# Fitting a minibinder to a peptidase M15A domain

How can a small protein displace water from a surface that mixes oily side chains, charges and exposed backbone? Covering nonpolar groups is favorable, but burying a polar group without a partner has a cost, and every side chain must fit the space available. Here a 63-residue minibinder faces that problem on the peptidase M15A C-terminal domain-containing protein of Candidatus Zymogenus saltonus. All structures and binding outcomes are computed predictions, not measurements.

Target sequence: MGNMTEDDWKRVKYFTSNEGWGDPFRMDRELIFLMDTLRGLFHHPFVIHCGYQRRPEKPKSQHNFGRAADFHIEGISFRDAVDLMLAFIGPPPRGLGAADNIGLGIYPHWNNPGFHLDTRGERARWGAVNENGRQIYVSFAAAYDKIGG

Starting binder: MSERERRRREALEAILRYLRDDPGLSPETVEDYRETIEQAMRLLPDFDPSSEEFIRFLARFLA

This is the structural model for those sequences.
Amino acid sequence: MGNMTEDDWKRVKYFTSNEGWGDPFRMDRELIFLMDTLRGLFHHPFVIHCGYQRRPEKPKSQHNFGRAADFHIEGISFRDAVDLMLAFIGPPPRGLGAADNIGLGIYPHWNNPGFHLDTRGERARWGAVNENGRQIYVSFAAAYDKIGG
Amino acid sequence: MSERERRRREALEAILRYLRDDPGLSPETVEDYRETIEQAMRLLPDFDPSSEEFIRFLARFLA
């Protein structure tokens, strides 16, 4: 695909370039239009925490390439938001959005519990929880079990 | 049942008939789609399975 252009941003329905993308013109086009579609399906605001961000200590992070966004969804519980996200980009064989090119992480212990979504080109699912003030990466299922606790 | 909810149910059944006729989809996969769409309808009162956004989303991944 490629990076967003000014014309591409004009076609985005539910987001603007002024949000927390970091550099909106380094954001991956496929990711932004996927998020725009998901936002329309959810009927609830997505609040962008970050997008393009240089992370030299994590060179494989998709944020380095503008292919990832961290965000939360307002107006519904985090458990409902996760259930819906799985419905739309969920597990094999075919879930809606049969997303074998998508990374999805859930973060129940952020101040605003939320998601990492990326277009890395392969399937990845995980979670992260806070243990003694430190973020620890865990399975998706383990993080799911920690929603609300 | 409200007229809006009746229309949503009709849209769901139309989608499921289309999916059942697809020779590349097993009955188990079609049931997964039913459960998924019903979940979205329960959690999102404004979710419309006949919406252009949802149809475009499905077409991206069914083709």
């Amino acid at each position: 695909m490629g990076n967003m252009t000014e014309d591409d941003w004009k076609r985005v329905k539910y987001f603007t370039s002024n949000e927390g993308w970091g550099d909106p013109f380094r954001m991956d086009r496929e990711l932004i239009f996927l998020m725009d579609t998901l936002r329309g399906l959810f009927h609830h605001p997505f609040v962008i925490h970050c997008g393009y961000q240089r992370r030299p200590e994590k060179p494989k992070s998709q944020h380095n390439f503008g292919r990832a966004a961290d965000f939360h969804i307002e107006g519904i519980s985090f458990r409902d938001a996760v259930d819906l996200m799985l419905a739309f980009i969920g597990p094999p064989p075919r879930g809606l959005g049969a997303a074998d090119n998508i990374g999805l992480g859930i973060y129940p212990h952020w101040n605003n519990p939320g998601f990492h979504l990326d277009t890395r080109g392969e399937r990845a699912r995980w979670g992260a929880v806070n243990e003694n003030g430190r973020q620890i990466y865990v399975s998706f299922a383990a993080a799911y079990d920690k929603i609300g606790g | 049942m409200s007229e809006r909810e009746r229309r949503r149910r009709e849209a769901l059944e139309a989608i499921l008939r289309y999916l059942r006729d697809d020779p590349g989809l097993s009955p188990e996969t079609v049931e997964d789609y039913r459960e998924t769409i019903e979940q979205a309808m329960r959690l999102l009162p404004d979710f419309d399975p006949s919406s252009e956004e949802f149809i475009r989303f499905l077409a991206r991944f069914l083709a």

The binder approaches with its second and third helices and the loop between them. Each step makes substitutions in the baseline, meaning the best design so far, and is judged against it.

## Step 1

Do Thr36→Asp and Phe54→Ile hurt binding? Yes, predicted binding suffers.

In the baseline, binder Thr36 rests against target Ala87 and Leu96, and binder Phe54 against target Leu41 and Leu96. The variant has no reliable placement, so its contacts are unknown. Aspartate may bring a charge into nonpolar surroundings, while isoleucine may lack the ring's reach. Either could be responsible.

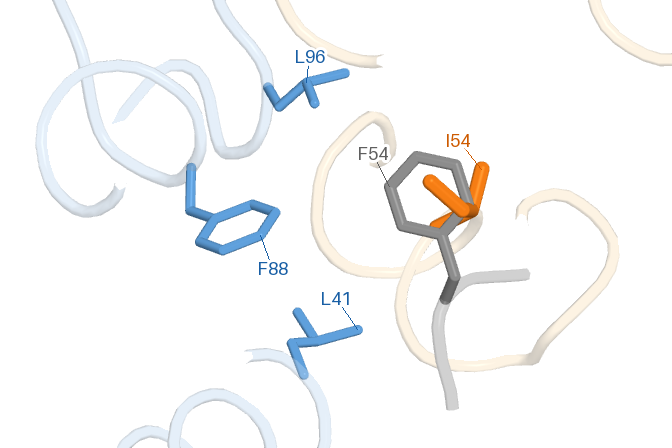
Phe54→Ile laid onto the baseline pose near target Leu41, Phe88 and Leu96, with the old side chain gray, the new one orange and target residues blue. The close-ups each come from a single predicted structure, whose polar contacts are dashed; only those that persist from model to model count as bonds in the text.

## Step 2

Is the Ala63→Arg version a better binder than the baseline? No, they are predicted to be on par.

Neither side chain makes lasting contact from this last position in the chain, so the arginine probably stays in water. An added contact between binder Phe57 and target Ile89 brings no evident benefit.

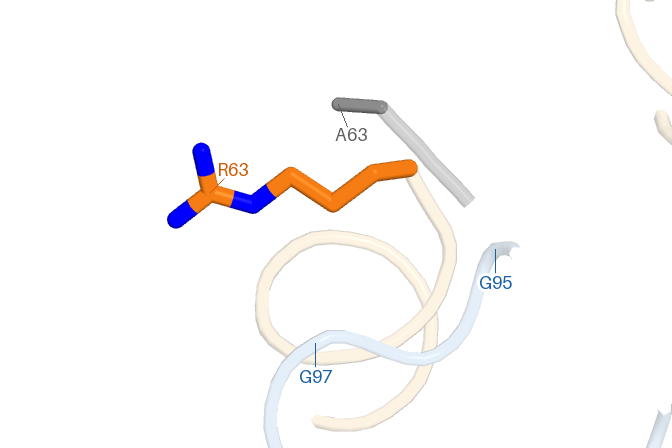
Ala63→Arg with target Gly95 and Gly97.

## Step 3

Does the Asp32→Val variant hold the target more tightly? Seemingly not; its modelled grip stays similar.

Binder Asp32 only grazes target Pro93, and valine finds no consistent partner. Trading charge for a nonpolar group probably matters little when so little is buried.

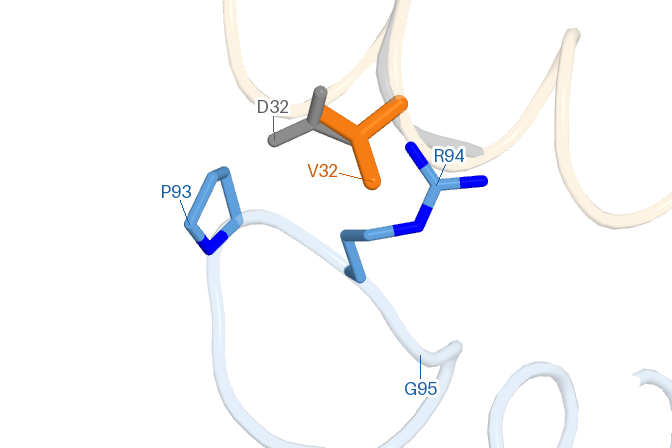
Asp32→Val with target Pro93, Arg94 and Gly95.

## Step 4

Is the Ala40→Ile variant a stronger or weaker binder? Much stronger, the prediction says.

Binder Ala40, in the second helix, reaches only target Phe88. Isoleucine reaches Leu84 and Ala87 as well, suggesting that it fills nonpolar space a methyl group leaves empty. Elsewhere, binder Thr36 gains target Gly95, and binder Asp46 stops packing against target His43. As the only substitution, Ile40 earns the credit and enters the baseline.

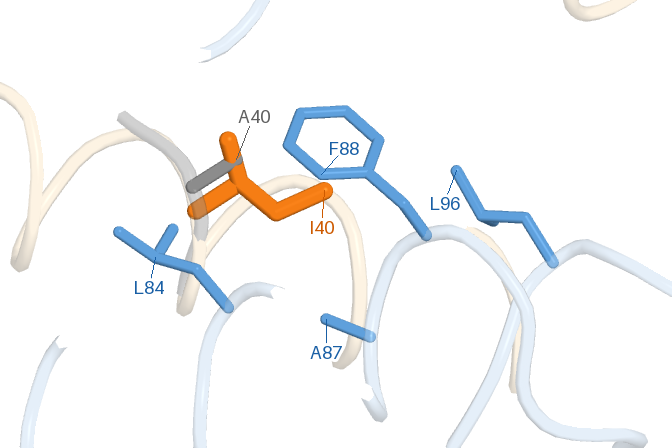
Ala40→Ile with target Leu84, Ala87, Phe88 and Leu96.

## Step 5

Do Leu43→Ser and Phe61→Leu damage binding? They do; predicted binding suffers badly.

No trustworthy complex emerges. In the baseline, binder Leu43 covers target Asp80 and Leu84, a surface that small, polar serine would probably leave exposed. Binder Phe61 only brushes target Leu96, Gly97 and Ala98, but light contact does not clear its replacement of blame.

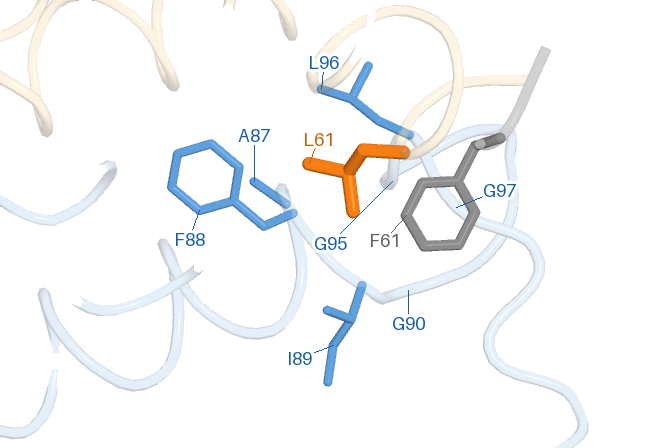
Phe61→Leu laid onto the baseline pose near target Phe88, Leu96 and Gly97.

## Step 6

Would Tyr33→Glu with Phe61→Leu be a harmful choice? Yes, binding is expected to fall sharply.

Again the binder has no dependable position. Its Tyr33 ring lies against target Leu96 in the baseline, and glutamate would offer that leucine a charge instead. Leu61 is shared with step 5, which makes it suspect, but it is never tested alone.

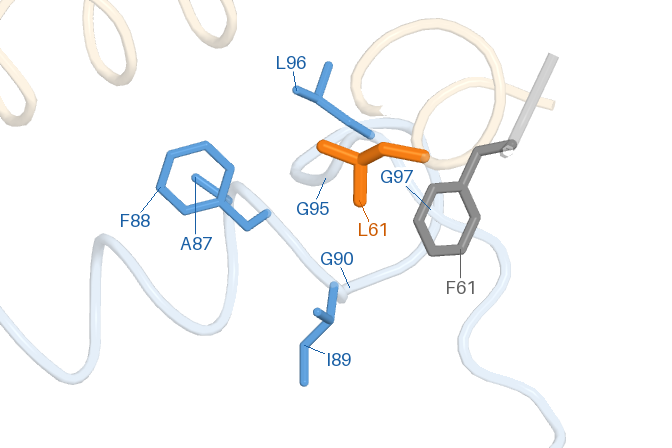
Phe61→Leu on the baseline pose, beside target Ile89, Gly95, Leu96 and Gly97.

## Step 7

Do Thr36→Val and Phe61→Tyr make a better binder? Yes, this is the better binder by prediction.

Valine keeps threonine's branched shape with a methyl in place of the hydroxyl. It retains target Ala87, Gly95 and Leu96 and adds Arg94. Binder Tyr61 goes beyond phenylalanine's glancing contacts, packing against target Leu34 and forming a hydrogen bond with target Ala98. That bond joins the two backbones and does not use the tyrosine hydroxyl.

Meanwhile, binder Glu53 exchanges its hydrogen bond to target Tyr14 for contact with target Leu41. Either substitution could supply the gain, and both are carried forward.

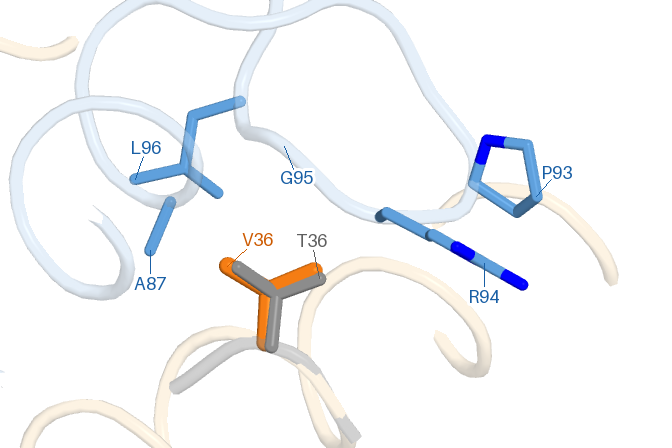
Thr36→Val with target Ala87, Arg94, Gly95 and Leu96.

## Step 8

Do Leu44→Phe and Phe57→Leu tighten the hold on the target? Seemingly not; the modelled grip loosens drastically.

Binder Leu44, in the connecting loop, normally meets target Phe42 and Leu84, while binder Phe57 spans target Thr37, Leu41 and Phe88. The variant cannot be placed with confidence. Overall composition is unchanged, so the likely problem is shape: too much bulk at 44, too little at 57, or both.

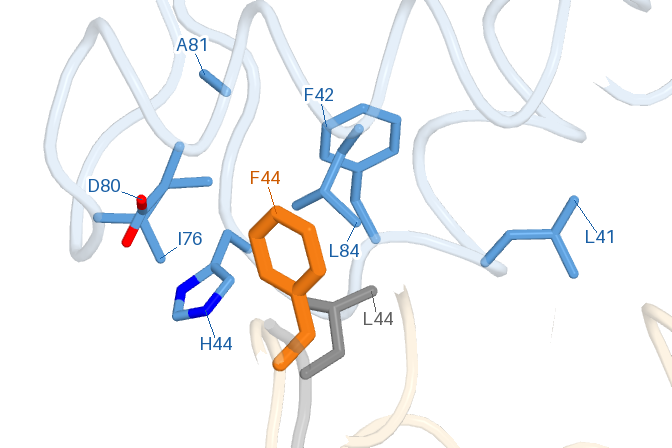
Leu44→Phe laid onto the baseline pose near target Leu41, Phe42, His44 and Leu84.

## Step 9

Is the binder stronger or weaker with Asp32→Phe and Glu53→Val? Weaker, as computed.

Binder Phe32 touches target Pro93, just as the aspartate now does. Binder Val53 keeps target Leu41 but loses glutamate's contact with Gly40, while binder Leu44 gains target Phe88. Removing Glu53 also rules out the polar contacts with target Lys13 and Tyr14 seen at the start. That may matter, although the baseline model lacks them too, and the ring at 32 could contribute.

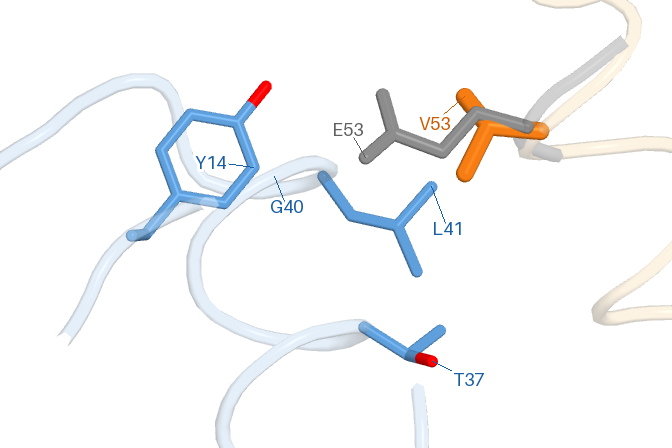
Glu53→Val with target Tyr14, Thr37, Gly40 and Leu41.

## Step 10

Is binding damaged by Tyr33→His and Leu62→Ala? It is not; predicted binding improves.

Binder His33 keeps tyrosine's contact with target Leu96 but gives up Pro92. Binder Leu62 packs against target Leu96, whereas alanine only skims residues 96 to 98. Elsewhere, binder Tyr61 gains target Thr37, and binder Glu53 recovers its hydrogen bond to target Tyr14 while leaving Leu41. Smaller side chains may let the binder settle better, though their separate effects are unknown. Both join the baseline.

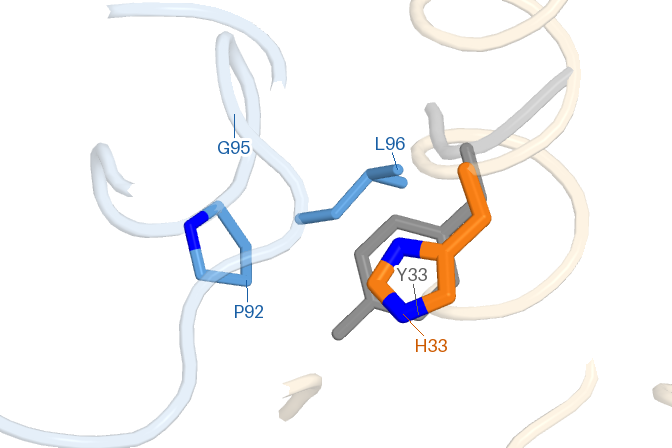
Tyr33→His with target Pro92, Gly95 and Leu96.

## Step 11

Will Phe57→Gln and Ala63→His hurt binding? Yes, and the predicted loss is large.

Binder Phe57 contacts target Thr37, Leu41, Phe88 and Leu96. Glutamine packs only against Leu41, and its new hydrogen bond to the Phe88 backbone seems a poor exchange for the ring.

Unlike in step 2, binder Ala63 is now engaged, touching target Pro92 and Ala98 and bonding backbone to backbone with Leu96. Histidine loses all of this. Binder Tyr61 also leaves target Leu34 and Thr37, so the damage may have several sources.

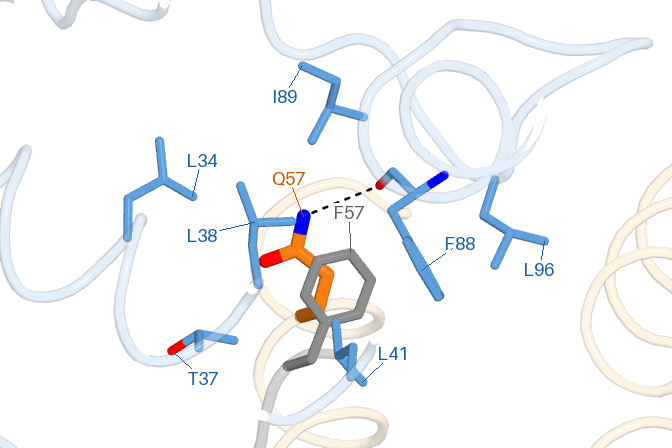
Phe57→Gln with target Thr37, Leu41, Phe88 and Leu96.

## Step 12

Does the version with Ile37→Met and Ile40→Ala outdo the baseline? No, it is modelled as a far poorer binder.

In the second helix, binder Ile37 touches target Leu96, but flexible methionine makes no stable contact. Binder Ala40 gives up target Leu84 and Ala87, retaining only Phe88. This reverses step 4, so reopening that space probably explains much of the loss, with Met37 possibly adding to it.

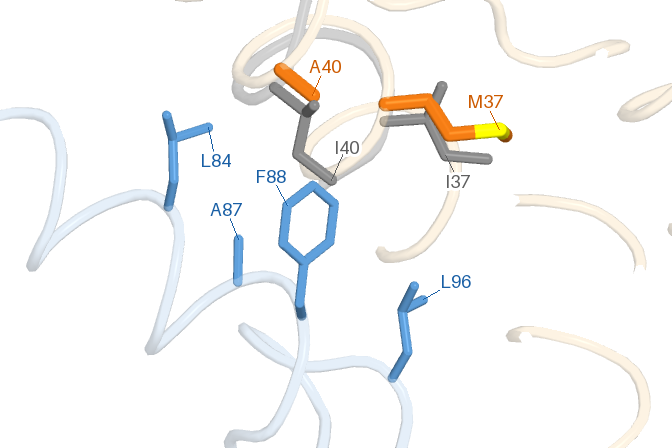
Ile40→Ala and Ile37→Met with target Leu84, Ala87, Phe88 and Leu96.

## Step 13

With His33→Tyr and Ile40→Val, does the binder hold on more tightly? Seemingly not; its predicted grip loosens.

Binder Tyr33 touches target Leu96 as histidine does and adds a hydrogen bond to its backbone. Binder Val40, one carbon shorter than isoleucine, keeps target Leu84 and Phe88 but misses Ala87. The results fit a preference at 40 for isoleucine over valine over alanine, although restoring Tyr33 may also carry a cost.

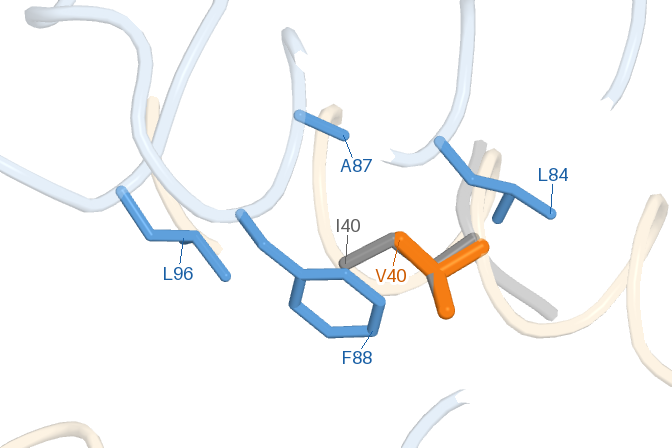
Ile40→Val with target Leu84, Ala87, Phe88 and Leu96.

## Step 14

Do Phe57→Tyr and Ala62→Phe give stronger or weaker binding? Much weaker in the model.

The binder shifts on the target. Its Tyr57 packs against target Leu41 and hydrogen-bonds to that residue's backbone, abandoning Thr37, Phe88 and Leu96. Binder Phe62 grazes target Lys13, away from the loop that alanine skims, and binder Tyr61 loses its backbone bond to target Ala98. The original arrangement may have no room for the added hydroxyl, the added ring or both.

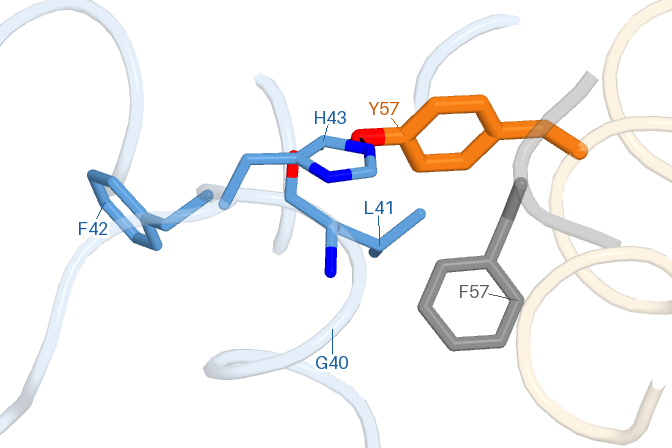
Phe57→Tyr, with the old binder laid onto the new pose, near target Gly40, Leu41, Phe42 and His43.

## Step 15

Does combining Asp32→Val with Arg56→Pro impair binding? It does; computed binding suffers severely.

Binder Val32 keeps target Pro93 and adds Pro92. Binder Arg56 sits near the like charge of target Lys13, and proline removes that pairing without making contacts of its own. However, proline cannot donate a backbone hydrogen bond and may distort the third helix. In keeping with this, binder Phe57 loses target Leu96, and binder Tyr61 loses target Thr37. Val32 is neutral in step 3, on an earlier baseline, so proline is the likelier cause.

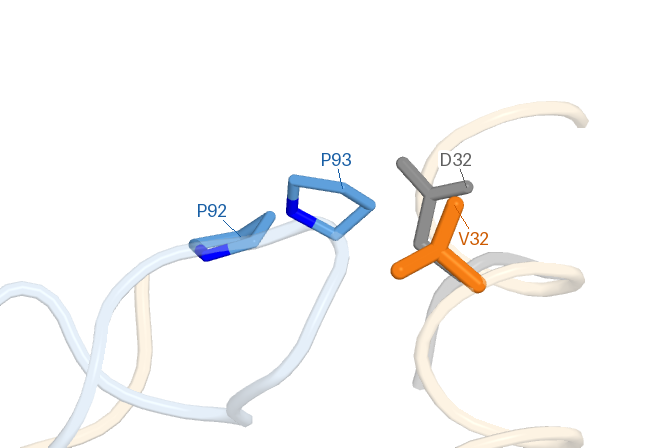
Asp32→Val with target Pro92 and Pro93.

## Step 16

On the present baseline, do Leu44→Phe and Phe57→Leu hurt binding? Yes, predicted binding deteriorates greatly.

As in step 8, the model finds no convincing arrangement. The pair disturbs binder Leu44's fit against target Phe42 and Leu84 and removes the ring at 57, which now also reaches target Leu96. The substitutions from step 10 do not rescue it.

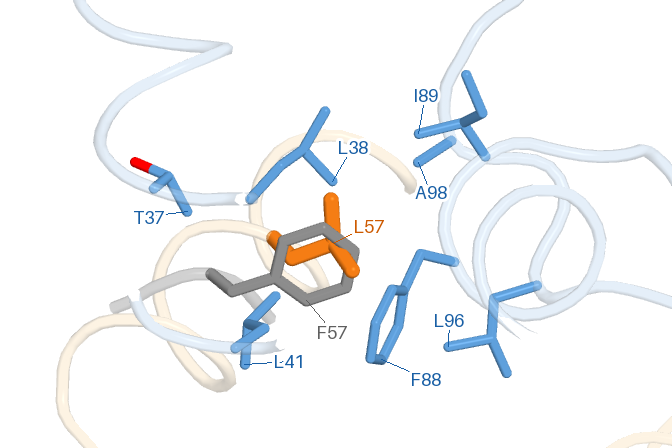
Phe57→Leu with target Thr37, Leu41, Phe88 and Leu96.

## Step 17

Is the version with Asp32→Glu and Leu44→Phe the better binder? No, it is expected to be poorer.

Binder Glu32 preserves both the charge and the contact with target Pro93. Binder Phe44 keeps target Phe42 but trades Leu84 for His43, suggesting that the ring fits leucine's space poorly. The loss is milder than in steps 8 and 16, which hints that Leu57 contributes to those larger declines.

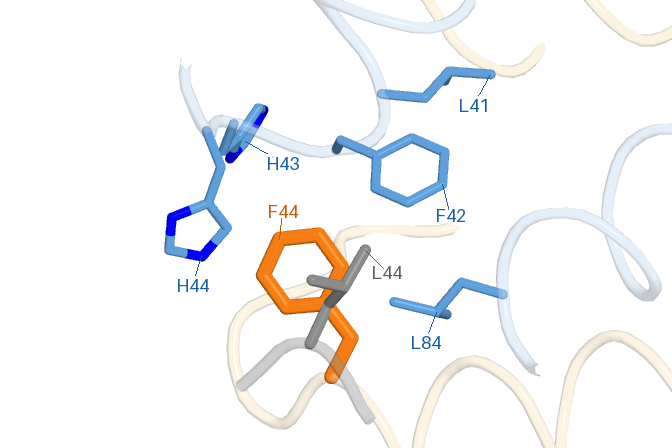
Leu44→Phe with target Phe42, His43 and Leu84.

## Step 18

Do Leu44→Met and Asp46→Asn strengthen the hold? Seemingly not; the predicted grip is about the same.

Binder Met44 retains target Phe42 and Leu84 and adds Phe88, perhaps because a flexible chain adapts where a ring cannot. At binder position 46, aspartate and asparagine alike only brush target His43. The extra contact brings no clear gain, so the baseline stays.

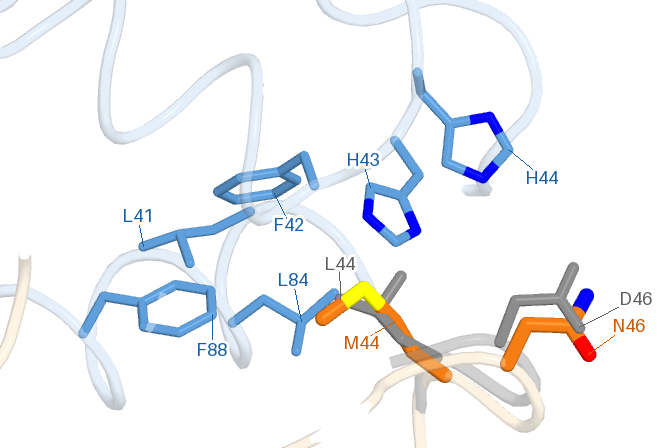
Leu44→Met and Asp46→Asn with target Phe42, His43, Leu84 and Phe88.

## The resulting design

The best design comes from step 10 and carries Tyr33→His, Thr36→Val, Ala40→Ile, Phe61→Tyr and Leu62→Ala. It is predicted to bind far better than the starting design, with a confidently modelled interface.

Final binder: MSERERRRREALEAILRYLRDDPGLSPETVEDHREVIEQIMRLLPDFDPSSEEFIRFLARYAA

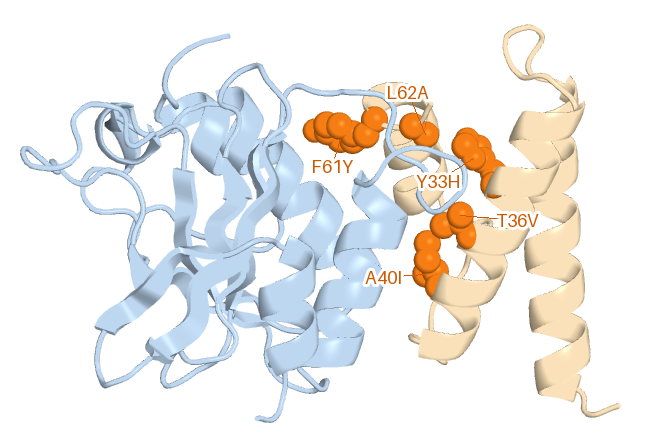
The final complex, with the target pale blue, the binder pale orange and side chains that differ from the start as orange spheres.

## What this target wants

The predictions favor closely fitted nonpolar side chains over target Leu41, Leu84, Ala87, Phe88 and Leu96. The clearest preference is isoleucine at binder position 40, the only improvement isolated by a single substitution. Phenylalanine at 57 also appears central, since every variant replacing it fares far worse, though each carries a second change.

Around these, the models favor keeping binder Val36, Ile37, Leu43 and Phe54, with leucine or methionine at 44. Along the target loop from Pro92 to Ala98, they support His33, Tyr61 and alanines at 62 and 63, with backbone hydrogen bonds from 61 and 63. Binder Glu53 offers a polar partner to target Tyr14, while position 32 shows little sign of rewarding a change.

The predictions argue against charges at binder positions 33 and 36, smaller side chains at 40 and 43, bulky rings at 44 and 62, and proline within the third helix. Most of these cautions rest on paired substitutions and remain inferences. Here, an extra hydrogen bond or contact is not expected to make up for lost nonpolar packing at the center of the interface.